The target is a DUF559 domain-containing protein from Bacillales: MEFAEEHEKWLKKHLRASKGEHKSRLQRGHGHGERLFLKQVWWPMMGSFDHLHPEYEVVDWRGNPFYIDLVWQRGATRFAFEIKGYGPHVQNTDRIRYRRELNRETFLQVLGYRVVSIPYDELEEKPQLIVSLLQSLLAPYLVTHTQEQNMTRFERELLHYTFRSNKNIRPADVMKEFQINRRTAVKYLKRLCDIGKLRPVVSGKGIRIVSYELIRAAFNPFL

The starting binder is a nanobody: EVQLVESGGGLVQPGGSLRLSCAASGFPISTYQMSWVRQAPGKGLEWVSYIIGILGKTNYADSVKGRFTISRDNSKNTLYLQMNSLRAEDTASYYCARYNYLRDSYDVWGQGTLVTVSS

The site is largely helical. The binder's CDR1 loop meets target Gln128 to Gln135, CDR2 lies along target Trp43 to Gly47 and reaches Glu2 and Leu142, and CDR3 covers target Lys39 to Pro44. Numbering is sequential along each chain, not by an antibody scheme.

All structures and binding effects here are computed, and none is measured. Each round edits the parent sequence, the best design so far.

## Round 1

Imagine the starting binder with Pro28 to Leu and Ile54 to Met. How would its affinity compare?

Predicted affinity is higher, and both edits are kept. In CDR2, Met54 preserves isoleucine's backbone hydrogen bond to target Met45 and its packing against Met45, Gln135 and Leu142, while also reaching target Ala139. A longer, flexible side chain may fill this mostly nonpolar patch better. Position 28 in CDR1 makes no lasting contact either way, but could share the credit.

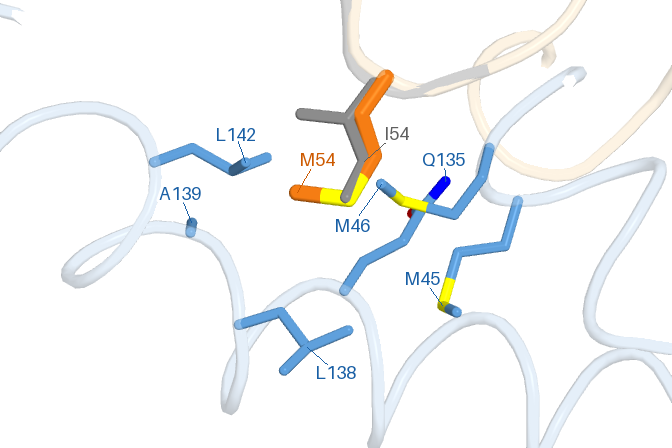
Ile54 to Met, with the old side chain gray, the new one orange, and target residues including Met45, Ala139 and Leu142 blue. Only one of the repeated predictions is pictured each time, with dashes for its possible hydrogen bonds; the description keeps to bonds found in a majority of the models.

## Round 2

Would Tyr32 to Asn with Met54 to Thr disrupt binding?

Yes, predicted binding is far worse. The variant cannot be placed reliably, so its contacts are unknown. Shorter polar residues may sacrifice both Tyr32's packing against target Gln128 and Met54's nonpolar contacts.

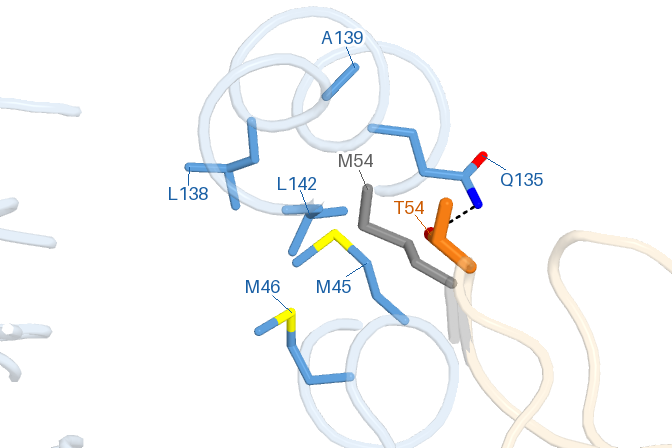
Met54 to Thr beside target Met45, Gln135 and Leu142.

## Round 3

Is Gly53 to Ile with Met54 to Leu affinity-enhancing, affinity-reducing or neutral?

It is predicted to be strongly affinity-reducing, with no dependable bound structure. The parent's Gly53 bonds backbone to backbone with target Pro44. A branched side chain might obstruct that close approach, though Leu54 could also contribute.

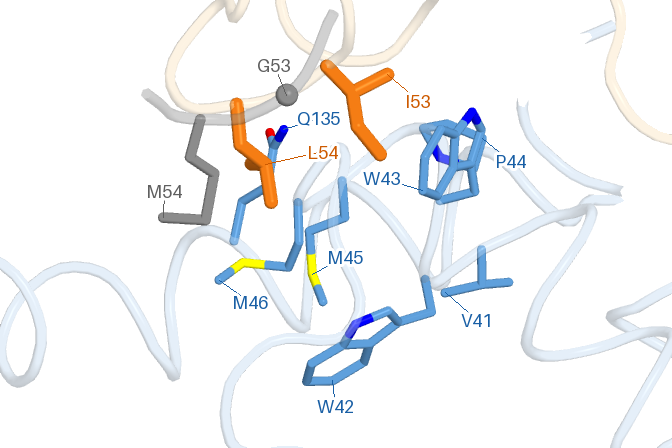
Gly53 to Ile and Met54 to Leu, overlaid on the parent's pose near target Trp43, Pro44 and Met45.

## Round 4

Suppose the only edit is Ile52 to Leu. How would affinity compare?

Predicted affinity is roughly unchanged, and the parent sequence stays. In CDR2, Ile52 rests against target Trp43, Pro44 and Gly47. Leucine only grazes these and Met46, and binder Lys57 loses its hydrogen bond to the target's Gly47 backbone. The looser contacts carry no evident cost.

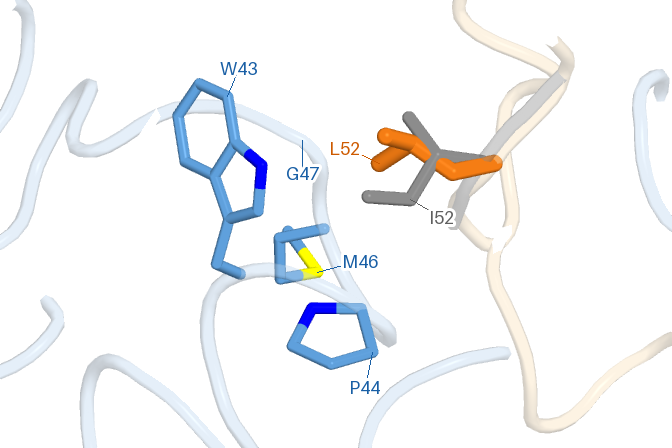
Ile52 to Leu near target Trp43, Pro44 and Gly47, with the parent overlaid on the new pose.

## Round 5

Would Tyr99 to Glu disrupt binding?

Yes, modelled binding weakens. Tyr99 in CDR3 lies against target Met1, whereas glutamate finds no stable partner. A charged group is plausibly a poor substitute for a ring that can pack against the target or within the binder.

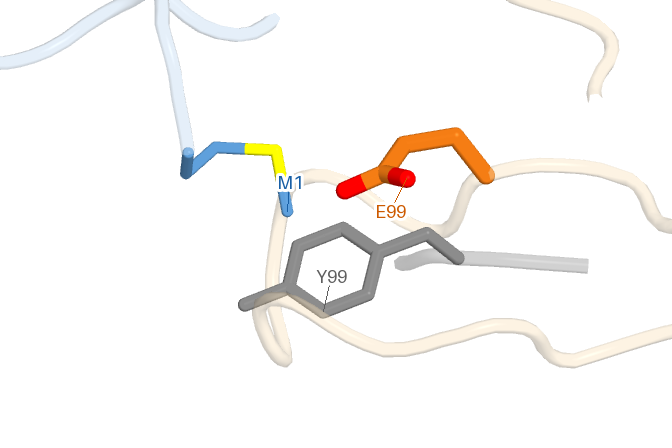
Tyr99 to Glu beside target Met1.

## Round 6

How would you classify Leu102 to Ile: enhancing, reducing or neutral?

It is neutral in the prediction and is not kept. This CDR3 residue still leans on target Gln40, but exchanges its backbone hydrogen bond there for packing against target Pro127. The two effects may cancel.

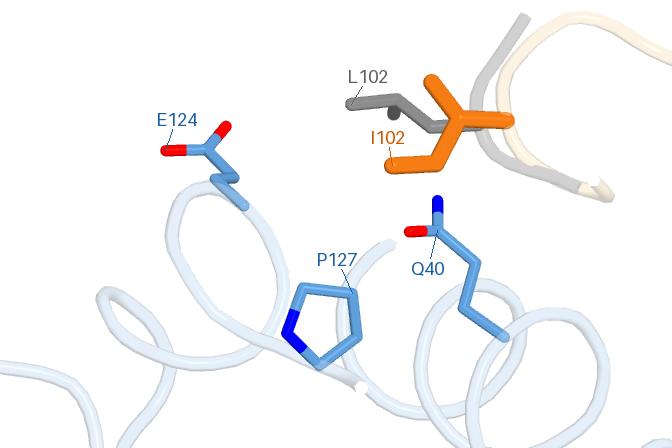
Leu102 to Ile among target Gln40, Glu124 and Pro127.

## Round 7

Picture the parent sequence with Leu102 to Lys and Ser105 to Thr. Where would its affinity fall?

Computed affinity is higher, and both edits carry forward. Lys102 gives up the backbone bond to target Gln40 but retains the packing and bonds to the backbone of target Glu124. Lysine seems suited to both jobs, having a nonpolar stem and a hydrogen-bonding tip. Position 105 in CDR3 has no steady contact before or after, and its share is unknown.

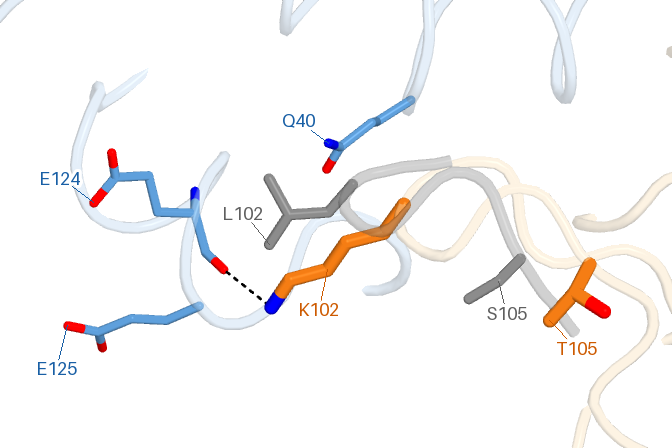
Leu102 to Lys and Ser105 to Thr, with target Gln40, Glu124 and Glu125.

## Round 8

Would Ile52 to Leu with Lys102 to His disrupt binding?

Yes, predicted binding drops sharply, and no trustworthy pose emerges. Leu52 alone is tolerated in round 4, so suspicion falls on His102 or the combination. Histidine may be too short and rigid to reach the target's Glu124 backbone.

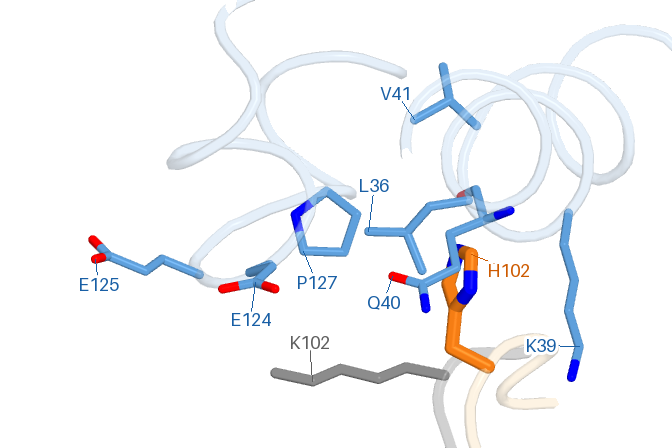
Lys102 to His, overlaid on the parent's pose near target Gln40, Glu124 and Pro127.

## Round 9

Does Ser30 to Leu with Gly53 to His raise affinity, lower it or leave it alone?

It greatly lowers predicted affinity, leaving the binder's placement uncertain. The parent uses backbone hydrogen bonds at both positions, Ser30 to target Gln135 and Gly53 to target Pro44. Crowding at 53 would fit round 3 too, but neither round isolates it.

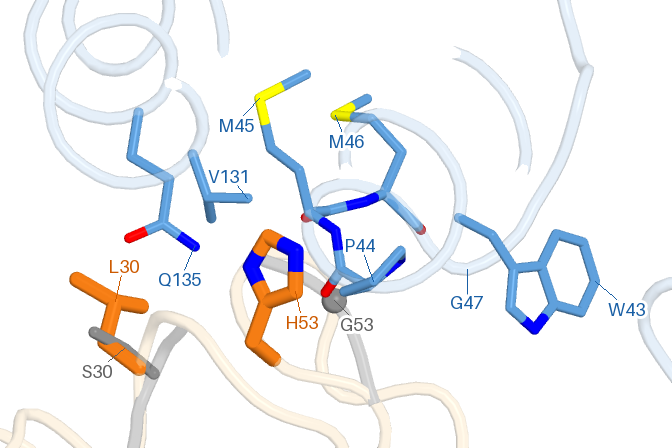
Ser30 to Leu and Gly53 to His, overlaid on the parent's pose near target Pro44, Met45 and Gln135.

## Round 10

Imagine a version differing only by Asn100 to Ser. How would its affinity compare?

Expected affinity is higher, and Ser100 joins the parent sequence. Neither residue holds a target contact, but binder Lys102 gains a hydrogen bond to the target's Glu125 backbone and packing against Pro127. The smaller serine may let CDR3 settle more favorably.

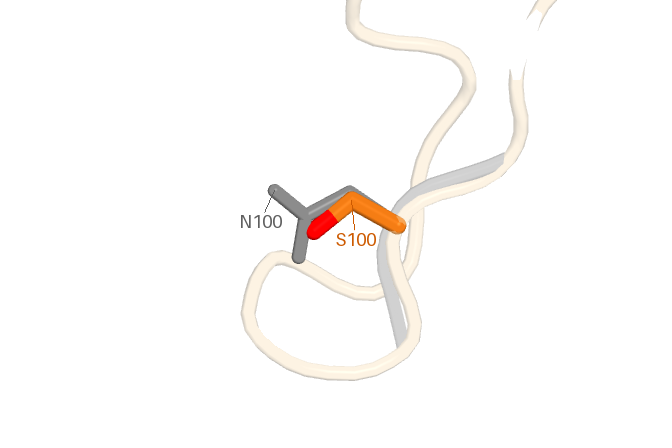
Asn100 to Ser, with the parent overlaid on the new pose and no target residue close enough to draw.

## Round 11

Would Ser30 to Arg with Thr31 to Asn disrupt binding?

Yes, binding is predicted to weaken. In CDR1, Arg30 keeps the backbone bond to target Gln135 and adds a side-chain bond to it. Asn31 still touches target Val131 but lacks threonine's hydrogen bond to Gln128. That loss may outweigh the gain.

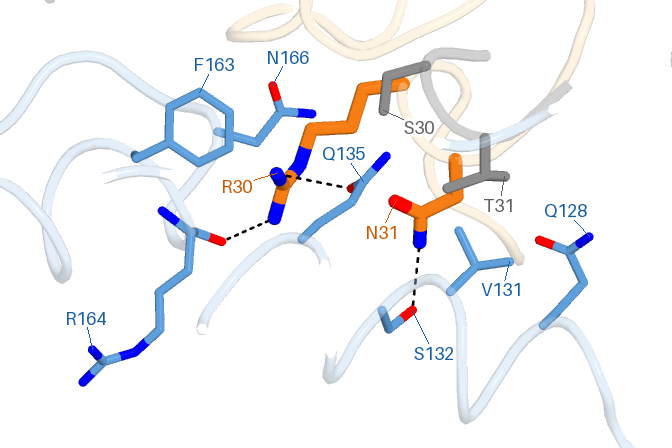
Ser30 to Arg and Thr31 to Asn near target Gln128, Val131 and Gln135.

## Round 12

Is Tyr99 to Leu with Asp104 to Phe enhancing, reducing or neutral?

It is strongly affinity-reducing in the model, with no reliable bound arrangement. Phenylalanine cannot reproduce the salt bridge from Asp104 in CDR3 to target Lys39, a likely cost. Tyr99 has no persistent target contact in this parent, yet replacing it may matter too.

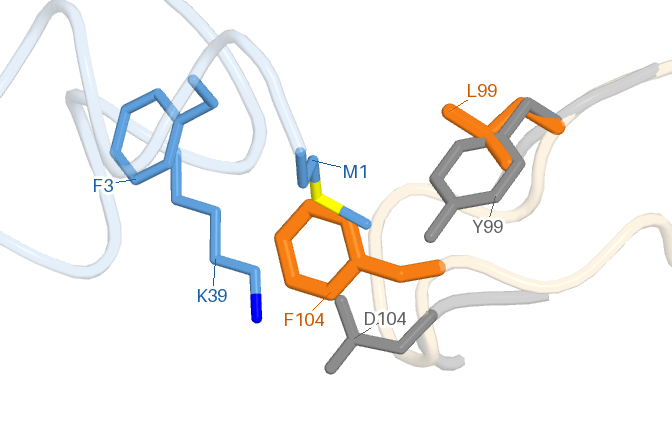
Tyr99 to Leu and Asp104 to Phe, overlaid on the parent's pose near target Met1, Phe3 and Lys39.

## Round 13

With Tyr32 to Ser alone, how would affinity compare?

Predicted affinity is lower. The tyrosine in CDR1 lies against target Gln128, which serine scarcely reaches, suggesting that the broad ring supplies useful packing surface.

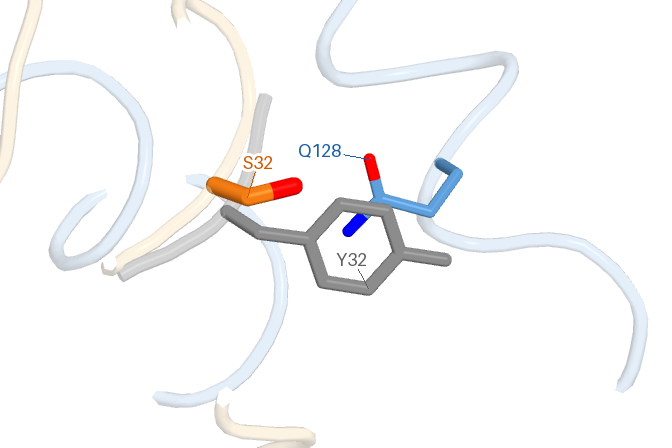
Tyr32 to Ser beside target Gln128.

## Round 14

Would Tyr32 to Phe with Tyr99 to Gly disrupt binding?

Yes, computed binding is far worse. Phe32 maintains the contact with target Gln128, and Gly99 merely brushes target Met1. Binder Tyr101 gains contact with target Phe3, but Lys102 loses its hold on target Glu125 and Pro127. Glycine may loosen CDR3, although a cost from Phe32 cannot be excluded.

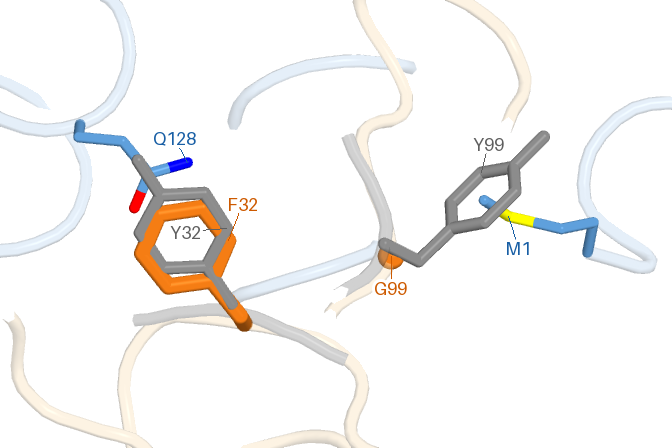
Tyr32 to Phe and Tyr99 to Gly, with target Met1 and Gln128.

## Round 15

How would you classify the effect on affinity of Gln33 to Phe with Ile52 to Trp?

The prediction is a large reduction, with no convincing pose. In the parent, Gln33 of CDR1 skims target Trp43, and Ile52 sits against that same residue. Two bulky rings may overfill this space.

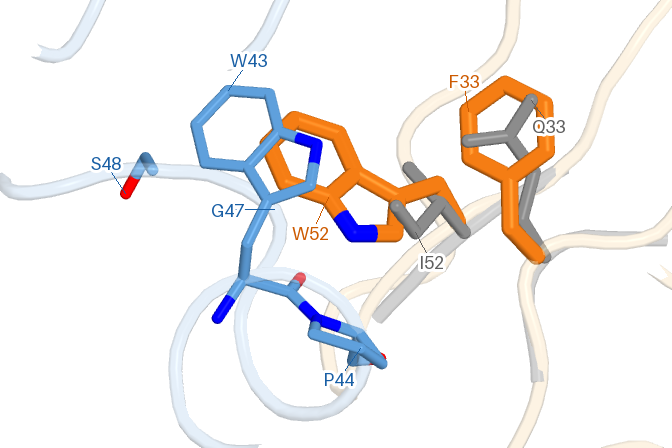
Gln33 to Phe and Ile52 to Trp, overlaid on the parent's pose near target Trp43, Pro44 and Gly47.

## Round 16

Consider Leu28 to Phe on its own. How would affinity compare?

Modelled affinity is comparable, so Leu28 stays. Neither side chain engages the target steadily from this CDR1 position, which fits the lack of effect.

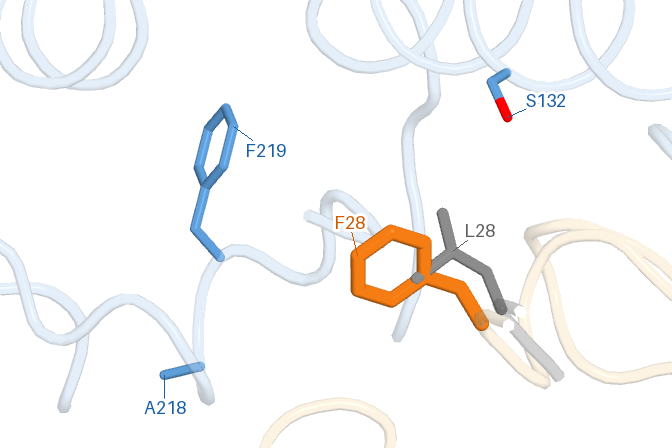
Leu28 to Phe, with target Ser132, Ala218 and Phe219.

## What the predictions favor

The best design comes from round 10 and carries Pro28 to Leu, Ile54 to Met, Asn100 to Ser, Leu102 to Lys and Ser105 to Thr. It is predicted to bind far better than the start, with moderate confidence in the modelled interface.

Its sequence is: EVQLVESGGGLVQPGGSLRLSCAASGFLISTYQMSWVRQAPGKGLEWVSYIIGMLGKTNYADSVKGRFTISRDNSKNTLYLQMNSLRAEDTASYYCARYSYKRDTYDVWGQGTLVTVSS

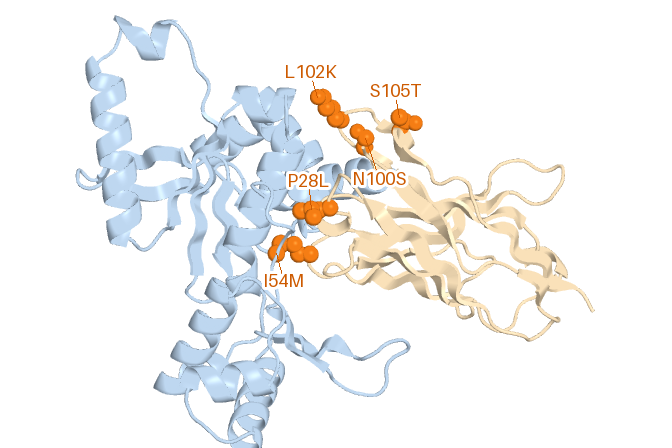
The final complex, with the target pale blue, the binder pale orange and side chains that differ from the start as orange spheres.

In CDR1, the predictions favor hydrogen-bonding Thr31 and a ring at 32, both meeting target Gln128. In CDR2, they favor a medium aliphatic residue at 52, glycine at 53 and a long nonpolar methionine at 54, with backbone bonds to target Pro44 and Met45.

In CDR3, the favored design has a small serine at 100, lysine at 102 reaching the backbone of target Glu124 and Glu125, and acidic Asp104 opposite target Lys39. Binder Tyr101 spans target Lys39, Gln40, Trp43 and Pro44, though no edit tests it.

The predictions argue against shrinking binder Tyr32 or replacing Tyr99, which may support its loop even without touching the target. Added bulk at binder 33, 52 or 53, a short polar residue at 54, histidine at 102 and loss of the charge at 104 also look unfavorable, though that evidence comes only from paired edits.